The target was a type II toxin-antitoxin system PemK/MazF family toxin from a Gemmatimonadota bacterium, possibly a single domain of it.

Target sequence: MRQFDDDRGDPWVASVAEEDGGDYKGRFYLVLEGGGANRGHPAVALTDVRWNSLKTARRTLGTMSGVELRRRLRSALGRSRAP

Starting nanobody, numbered sequentially along the chain: QVQLQESGGGLVQAGGSLRLSCAASGGTSSIKAMAWFRQAPGKAREFAAGITVSSGSTDYEDSVKGRFTISRDNAKNTMYLQMNSLKPEDTAVYYCAARTLRLVEPIKIQIFFYYWGKGTQVTVSS

A model of the two together, with the target as the first chain:
């Protein structure tokens, strides 16, 4: 997992989830969960960010910048706040 | 909306046993893991035991291994914690928790549990 702050300075945790059903490539995806003031916020599933294996997912997540994680969080929250 | 209700807490002498229950309702087919956390007076809440729904795999905090047993009745959507050889150090409020994501992170990590019961008091007297 990977901790980062959103644009307001509130904590989030990035982690990896696995889709239900069969063993197939791309079944691992990025999930963001809020802490602090965002505690209780529904988990943000970023199913467009996927990996073929857990090892690759953990390695890639460990190297993502906080800037990139914040950008992805903003984009996901903006979509959920549409009309 | 998953809702969790603990029961079975109480007062027991050291060396005694208790069995806690946690009944889950509302959206229970989405539950991927359940766990017991406990909070002693003046301390942070800590992991005690957890179980995955699909595999039945279990994990325990070191201080309770061999004394506590977690189990789940899938038909009743109820998780149990059998607590044997209780010690005064086990005195705490015990919370049932559930998560609905199939996360790759260890079951003991508290921040990944979104649903919580109100807790049940366990008091172990010397």
């Amino acid at each position: 997992m990977r901790q980062f702050d959103d644009d307001r300075g509130d904590p989030w945790v990035a982690s990896v989830a696995e889709e239900d059903g069969g063993d197939y490539k791309g079944r691992f995806y990025l999930v963001l969960e809020g802490g602090g003031a965002n505690r209780g916020h529904p988990a943000v599933a970023l199913t467009d960010v996927r990996w073929n294996s857990l090892k690759t997912a953990r390695r890639t997540l460990g190297t993502m910048s906080g800037v990139e994680l914040r950008r992805r969080l903003r984009s996901a929250l903006g979509r959920s706040r549409a009309p | 909306q998953v809702q969790l209700q603990e029961s079975g807490g109480g007062l027991v002498q050291a060396g005694g046993s208790l069995r806690l229950s946690c009944a889950a309702s509302g959206g229970t087919s989405s539950i991927k893991a359940m766990a017991w956390f406990r909070q002693a007076p003046g301390k942070a809440r800590e992991f005690a035991a957890g179980i995955t729904v699909s595999s039945g795999s279990t994990d325990y905090e070191d201080s309770v291994k061999g004394r506590f047993t977690i189990s789940r009745d899938n038909a009743k959507n109820t998780m149990y914690l059998q607590m044997n050889s209780l010690k005064p150090e086990d005195t705490a409020v015990y919370y049932c928790a559930a998560r609905t994501l199939r996360l790759v992170e260890p079951i003991k990590i508290q921040i990944f549990f979104y649903y919580w019961g109100k807790g049940t008091q366990v008091t172990v007297s010397s």

All structures and outcomes here were predicted by computer, and none was measured in a laboratory.

## Mutant 1: positions 102 and 114

The binder's CDR3 loop received proline in place of Arg102 and isoleucine in place of Tyr114. Arg102 had made a backbone hydrogen bond with the target's Glu18 and salt bridges with Glu18 and Asp20, while Tyr114 had hydrogen-bonded to the backbone of the target's Gly40.

The mutant scored below the starting design, which remained the incumbent. No reliable complex emerged. Proline has neither a charge nor a backbone NH, which may have mattered, though the two mutations could not be separated.

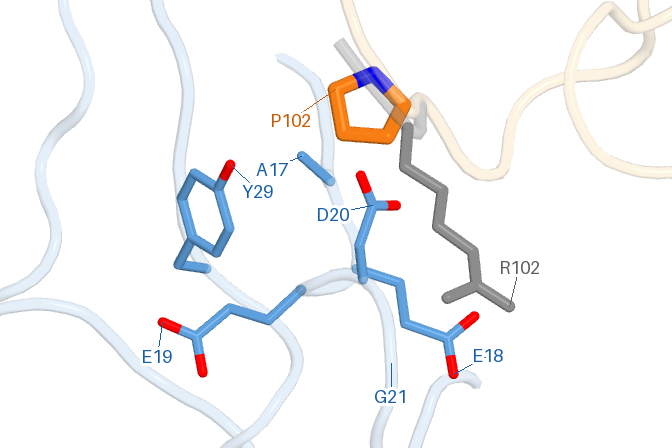
Proline in place of the binder's Arg102, near Glu18 and Asp20, with the old side chain gray, the new one orange and target residues blue. The close-ups each come from a single predicted structure, whose polar contacts are dashed; some don't hold up in repeat predictions, and the text doesn't count them.

## Mutant 2: positions 101, 102 and 104

Three CDR3 mutations came together: histidine in place of Leu101, lysine in place of Arg102 and phenylalanine in place of Val104. Leu101 had only grazed the target. Val104 had lain against the target's Val16, Phe28 and Leu54, with hydrogen bonds to Val16 and Arg58.

This mutant scored above the incumbent and replaced it. His101 hydrogen-bonded to the target's Tyr29 and packed against Val31. Lys102 kept the links to the target's Glu18 but not Asp20. Phe104 lost the backbone bond to the target's Val16 but extended its packing to Glu18. Fuller coverage of the target's strands probably helped, though no single mutation could be credited.

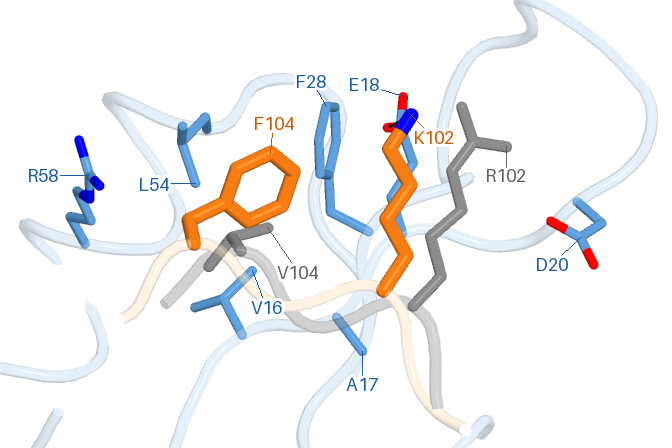
Phenylalanine in place of Val104 and lysine in place of Arg102, near the target's Val16, Glu18, Phe28 and Leu54.

## Mutant 3: positions 32, 111 and 112

Next came arginine in place of Lys32 in CDR1, phenylalanine in place of Ile111 and tyrosine in place of Phe112. Lys32 had paired with the target's Asp20. Ile111 had touched the target's Val13 and Gly34, and Phe112 its Met1, Val13, Ser15 and Glu33.

The result fell far below the incumbent, and the binder's placement became uncertain. All three side chains had grown, so crowding was one possible cause.

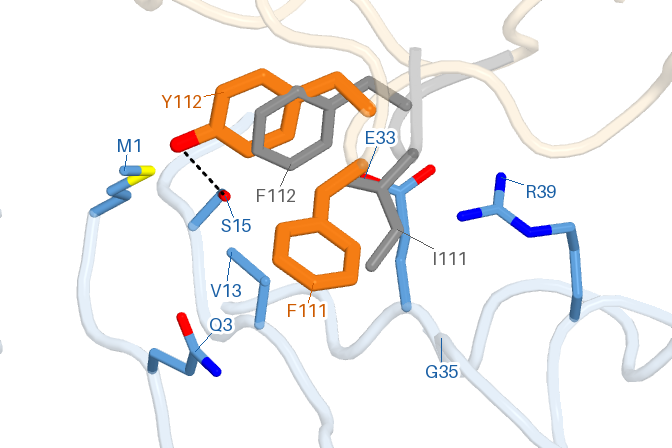
Phenylalanine in place of Ile111 and tyrosine in place of Phe112, near the target's Val13, Ser15 and Glu33.

## Mutant 4: positions 104 and 114

Leucine was put in place of both Phe104 and Tyr114. The former had occupied the patch around the target's Phe28 and Leu54, and the latter had rested along the target's Gly40, His41 and Pro42.

The mutant scored far below the incumbent and yielded no trustworthy structure. Leucine preserved hydrophobicity but could reproduce neither a flat ring nor tyrosine's hydroxyl. Which position suffered was unclear.

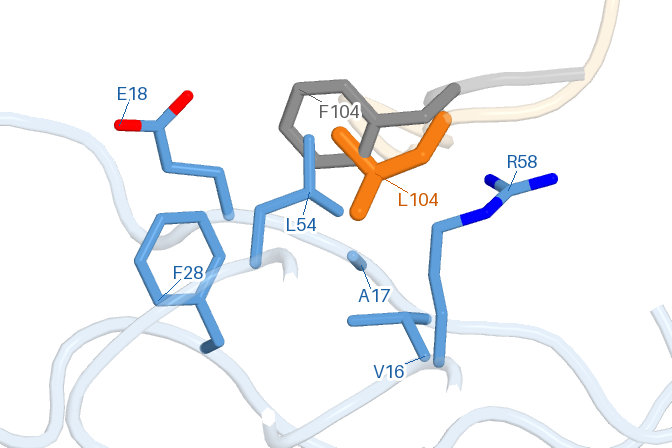
Leucine in place of Phe104, near the target's Val16, Phe28 and Leu54.

## Mutant 5: positions 104 and 114

The same two binder residues, with the same contacts, were changed again, to histidine in place of Phe104 and aspartate in place of Tyr114.

This pair scored about level with the incumbent, which was retained. His104 hydrogen-bonded to the target's Glu18 and still touched Leu54, but left Val16 and Phe28. Asp114 lost the tyrosine's contacts and sat near the like charge of the target's Glu33. The new hydrogen bond may have offset some losses, but the contacts did not fully explain the tie.

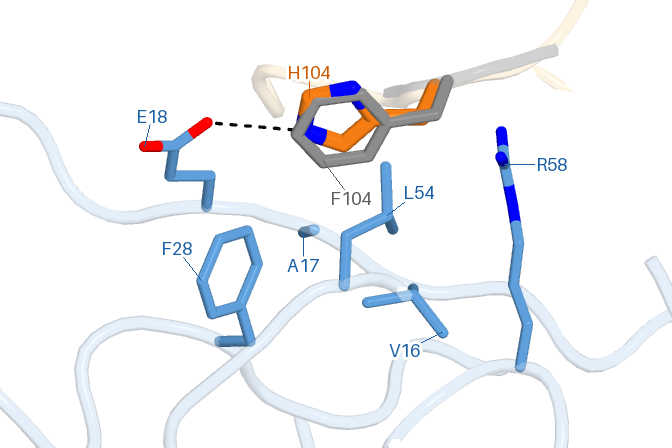
Histidine in place of Phe104, near the target's Glu18, Phe28 and Leu54.

## Mutant 6: positions 103 and 112

This mutant carried arginine in place of Leu103, which had packed against the target's Ala17, and glycine in place of Phe112, which had spanned the target's Met1, Val13, Ser15 and Glu33.

It scored far below the incumbent, with no dependable binding arrangement. A charge beside a small nonpolar residue may have been costly, as may the flexibility that glycine adds to a loop.

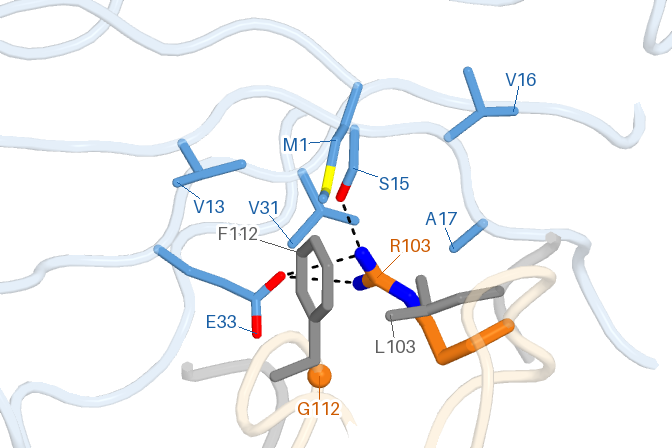
Arginine in place of Leu103 and glycine in place of Phe112, near the target's Val13, Ser15, Ala17 and Glu33.

## Mutant 7: positions 105, 112 and 114

The mutations were aspartate in place of Glu105, isoleucine in place of Phe112 and arginine in place of Tyr114. Glu105 had packed against the target's Met1 and hydrogen-bonded to its backbone. Phe112 had also touched that methionine, and Tyr114 the target's Gly40 loop.

Together they scored far below the incumbent. The complex was too uncertain to read, although the shorter aspartate might have failed to reach the target's Met1.

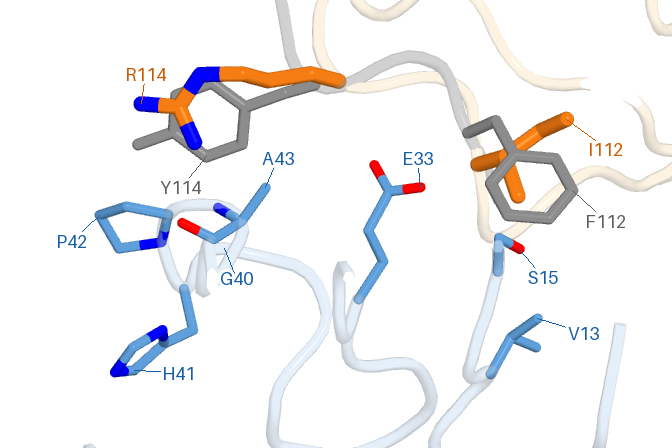
Arginine in place of Tyr114 and isoleucine in place of Phe112, near the target's Val13, Glu33, Gly40 and Pro42.

## Mutant 8: positions 105, 112 and 114

The same sites took isoleucine in place of Glu105, tyrosine in place of Phe112 and asparagine in place of Tyr114, again altering the binder's contacts with the target's Met1, Val13 and Gly40.

Far below the incumbent was where this mutant scored, without a settled position on the target. Isoleucine's side chain cannot accept a hydrogen bond as glutamate's can, but either companion mutation could also have been responsible.

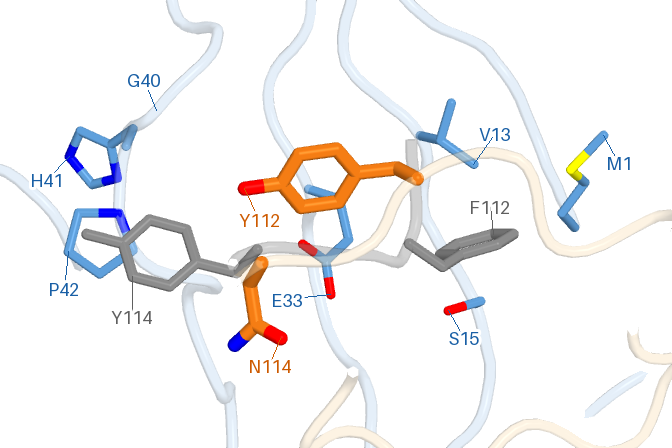
Tyrosine in place of Phe112 and asparagine in place of Tyr114, overlaid on the incumbent's pose near the target's Val13, Glu33 and Gly40.

## Mutant 9: positions 102 and 111

Here the binder had histidine in place of Lys102, the salt-bridge partner of the target's Glu18, and serine in place of Ile111, which had covered the target's Val13 and Gly34.

The mutant scored far below the incumbent and could not be placed reliably. Histidine is mostly neutral and serine is small and polar, so an ion pair and a hydrophobic contact were probably lost together.

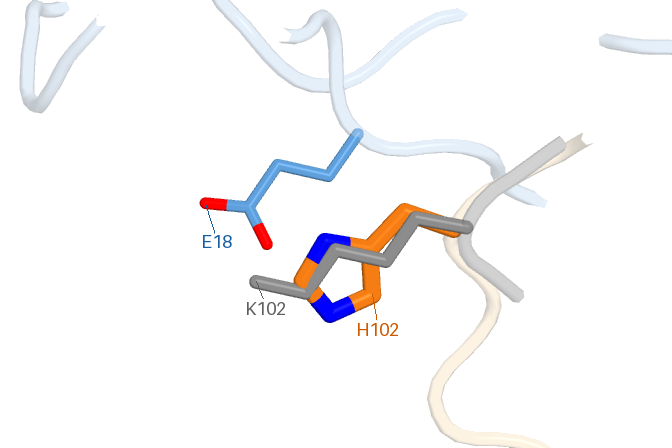
Histidine in place of Lys102, beside the target's Glu18.

## Mutant 10: positions 103 and 104

Two neighbors changed, with phenylalanine in place of Leu103 and asparagine in place of Phe104. The leucine had touched the target's Ala17, and the old phenylalanine its Val16, Glu18, Phe28 and Leu54.

The combination scored below the incumbent. Phe103 reached the target's Val31 and Glu33. Asn104 made a backbone hydrogen bond with the target's Val16 but packed only against Leu54. The binder's Lys102 also lost its salt bridge, and Ile109 and Ile111 lost some packing. These losses plausibly outweighed anything the new ring offered.

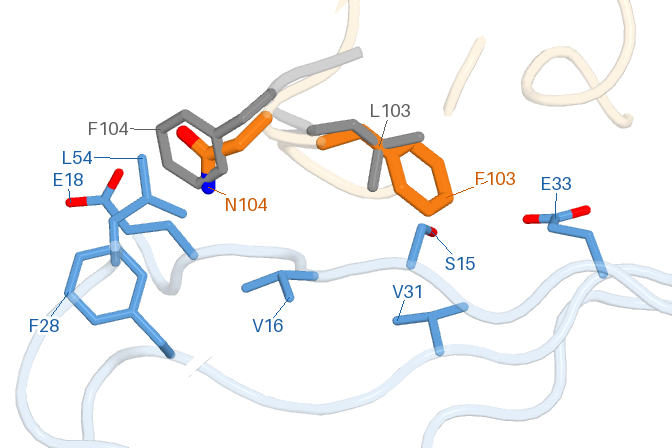
Asparagine in place of Phe104 and phenylalanine in place of Leu103, near the target's Val16, Val31, Glu33 and Leu54.

## Mutant 11: positions 101 and 114

Isoleucine went in place of both His101 and Tyr114. Each had supplied packing and a hydrogen bond, to the target's Tyr29 and Gly40 respectively.

The incumbent held, as the mutant scored below it. Ile101 only brushed the target, Ile114 made no lasting contact, and the binder's Ile111 and Phe112 lost some packing. Both sites seemed poorly served by a branched side chain unable to hydrogen-bond.

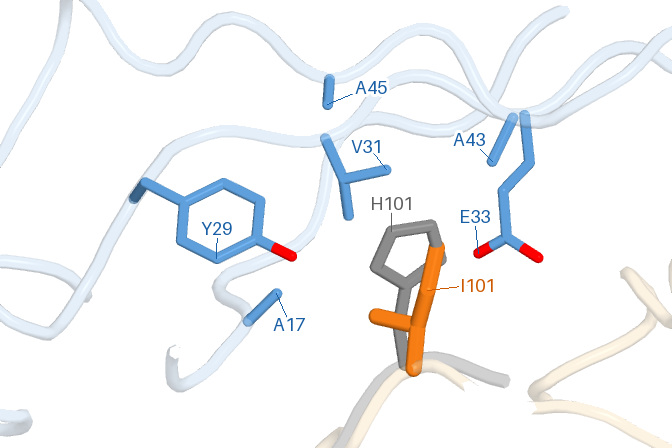
Isoleucine in place of His101, near the target's Tyr29, Val31 and Ala43.

## Mutant 12: positions 32, 103 and 109

This mutant combined asparagine in place of Lys32, glutamate in place of Leu103 and proline in place of Ile109. The old residues had contacted the target's Asp20, Ala17 and Met1, respectively.

It scored far below the incumbent, and no credible complex formed. Removing a positive charge and adding a negative one probably suited this acidic stretch of the target poorly, and proline may have reshaped CDR3.

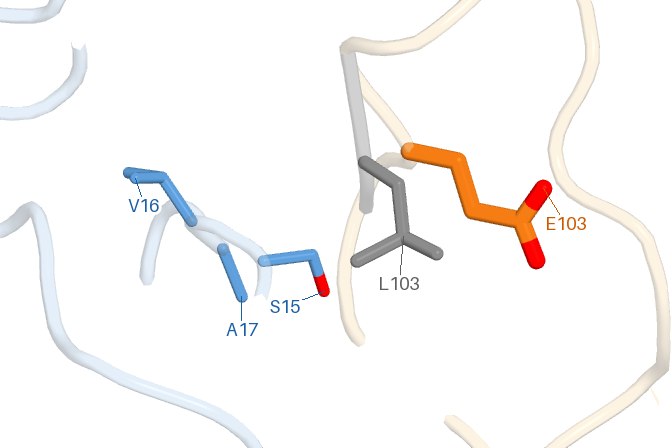
Glutamate in place of Leu103, near the target's Ser15, Val16 and Ala17.

## Mutant 13: positions 110 and 112

The binder received glutamate in place of Gln110, which had made no steady contact, and glutamine in place of Phe112, which had lain across the target's Met1, Val13, Ser15 and Glu33.

Scoring above the incumbent, this mutant took over. Glu110 formed a salt bridge with the target's Arg39, Gln112 packed only against the target's Glu33, and Phe104 gained contact with the target's Ala17. The new ion pair was a plausible source of the gain, though it was not tested alone. The ring at 112 was dispensable in this setting.

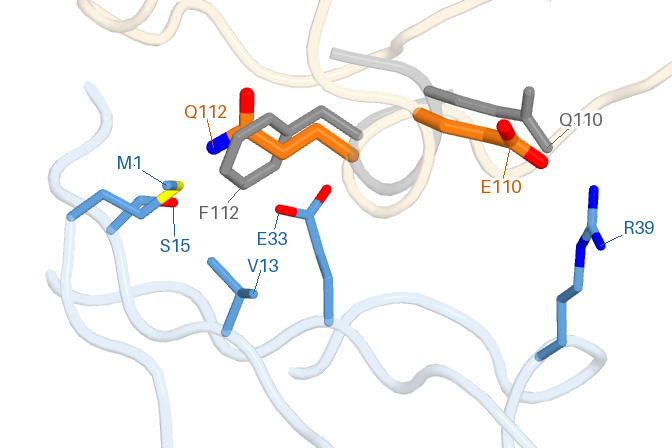
Glutamine in place of Phe112 and glutamate in place of Gln110, near the target's Ser15, Glu33 and Arg39.

## Mutant 14: positions 103 and 114

The new incumbent was given methionine in place of Leu103 and glutamate in place of Tyr114. These residues had touched the target's Ala17 and its Gly40 to Pro42 segment, respectively.

The mutant scored below the incumbent. Met103 traded the target's Ala17 for Ser15 and Val31, while Glu114 merely packed against the target's Ala43. The loop hydrogen bond was gone, apparently without enough new contact to compensate.

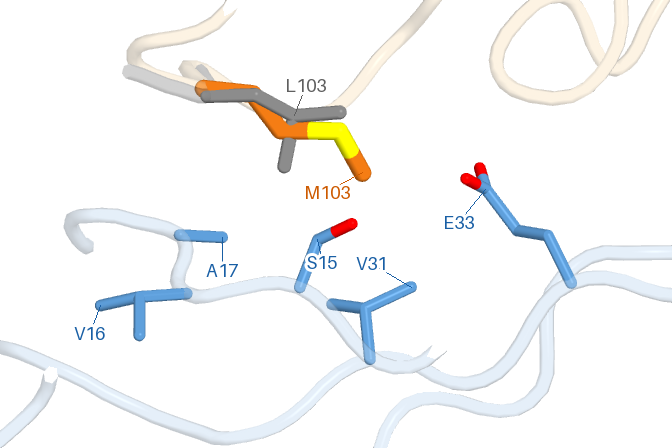
Methionine in place of Leu103, near the target's Ser15, Ala17 and Val31.

## Mutant 15: positions 103 and 114

Glutamate in place of Tyr114 was now paired with phenylalanine in place of Leu103, again altering the contacts with the target's Gly40 loop and Ala17.

This version scored above the incumbent and succeeded it. Phe103 covered the target's Ser15, Ala17, Val31 and Glu33. Glu114 packed against the target's Pro42 and Ala43 and hydrogen-bonded to the latter's backbone, although Lys102 and Ile111 lost a little packing.

Only position 103 differed from mutant 14, so phenylalanine was favored over methionine here, probably because its broad ring bridged two target strands. Its poorer showing in mutant 10 may have reflected the accompanying Asn104.

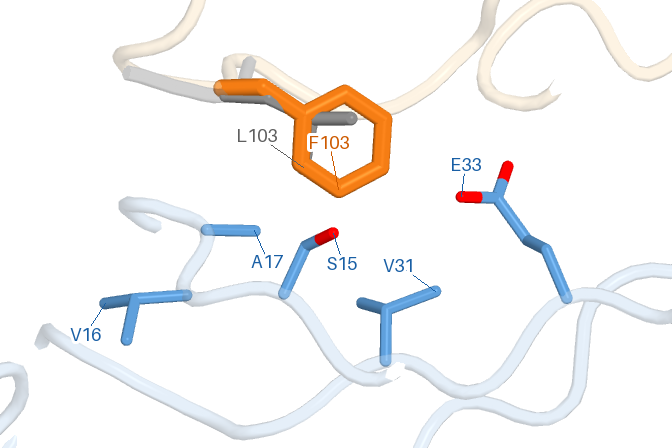
Phenylalanine in place of Leu103, near the target's Ser15, Ala17, Val31 and Glu33.

## Mutant 16: positions 103 and 104

The adjacent rings became histidine in place of Phe103 and tyrosine in place of Phe104. Between them, the phenylalanines had covered the target's Ser15 to Glu18, Phe28, Val31, Glu33 and Leu54.

The mutant scored far below the incumbent. His103 hydrogen-bonded to the target's Ser15 and Glu33, and Tyr104 to its Glu18, but packing against its Val16 and Ala17 vanished. The added bonds may not have repaid the cost of stripping water from polar groups. Since histidine at 104 had been tolerated, polarity at that site alone was an insufficient explanation.

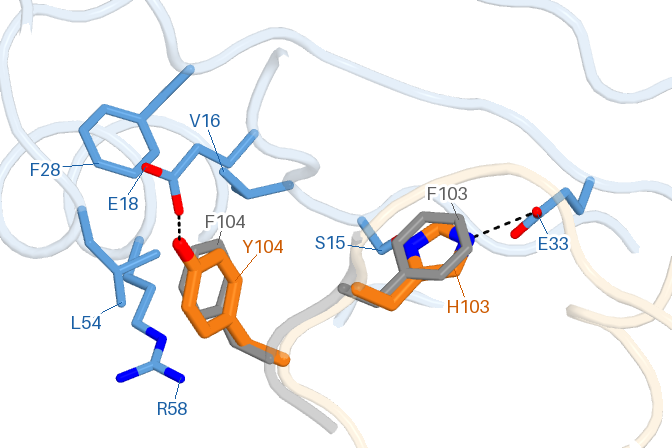
Tyrosine in place of Phe104 and histidine in place of Phe103, near the target's Ser15, Glu18, Phe28 and Glu33.

## Mutant 17: positions 101, 102 and 114

The mutations were tryptophan in place of His101, tyrosine in place of Lys102 and tyrosine in place of Glu114. The old side chains had made polar bonds with the target's Tyr29, Glu18 and Ala43, respectively.

This set scored far below the incumbent and left the binding geometry unresolved. Tyrosine at 114 had served in earlier incumbents, so suspicion fell more on tryptophan's bulk and the lost charge at 102.

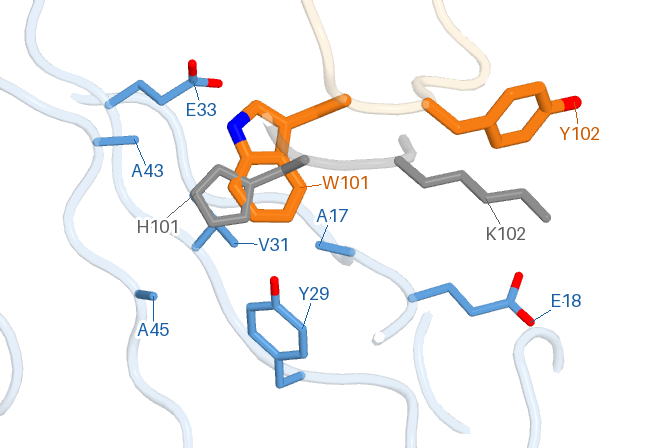
Tryptophan in place of His101 and tyrosine in place of Lys102, near the target's Glu18, Tyr29 and Val31.

## What the predictions favored

Mutant 15 was the best design overall. It scored far above the starting nanobody and had a confidently predicted interface.

Final sequence: QVQLQESGGGLVQAGGSLRLSCAASGGTSSIKAMAWFRQAPGKAREFAAGITVSSGSTDYEDSVKGRFTISRDNAKNTMYLQMNSLKPEDTAVYYCAARTHKFFEPIKIEIQFEYWGKGTQVTVSS

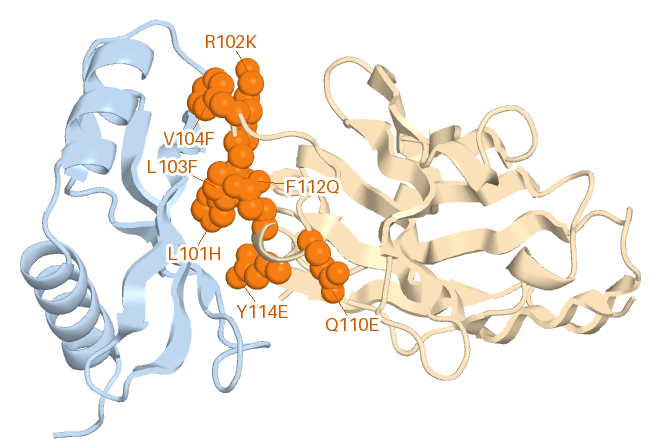
The whole final complex, with the target pale blue, the binder pale orange and side chains that differ from the start as orange spheres.

The predictions favored a CDR3 with a hydrophobic center. Phenylalanine at 103 lay across the target's Ser15, Ala17, Val31 and Glu33, and phenylalanine at 104 reached from the target's Val16 strand to Phe28 and the helical Leu54. The binder's Ile109 and Ile111 covered the target's Met1 and Val13.

Around this center, the favored design matched charges: Lys32 with the target's Asp20, Lys102 with its Glu18, and Glu110 with its Arg39. The binder's His101, Glu105, Gln112 and Glu114 supplied hydrogen bonds to the target's Tyr29, Met1, Ser15 and Ala43, respectively. One mismatch remained, with the binder's framework Arg45 close to the target's Arg39.

The predictions disfavored mutants that removed the positive charge at 102, put charged or polar residues at 103, placed leucine, asparagine or tyrosine at 104, or used aliphatic side chains at 114. Because these mutations always came with others, they marked choices to treat cautiously rather than proven individual faults.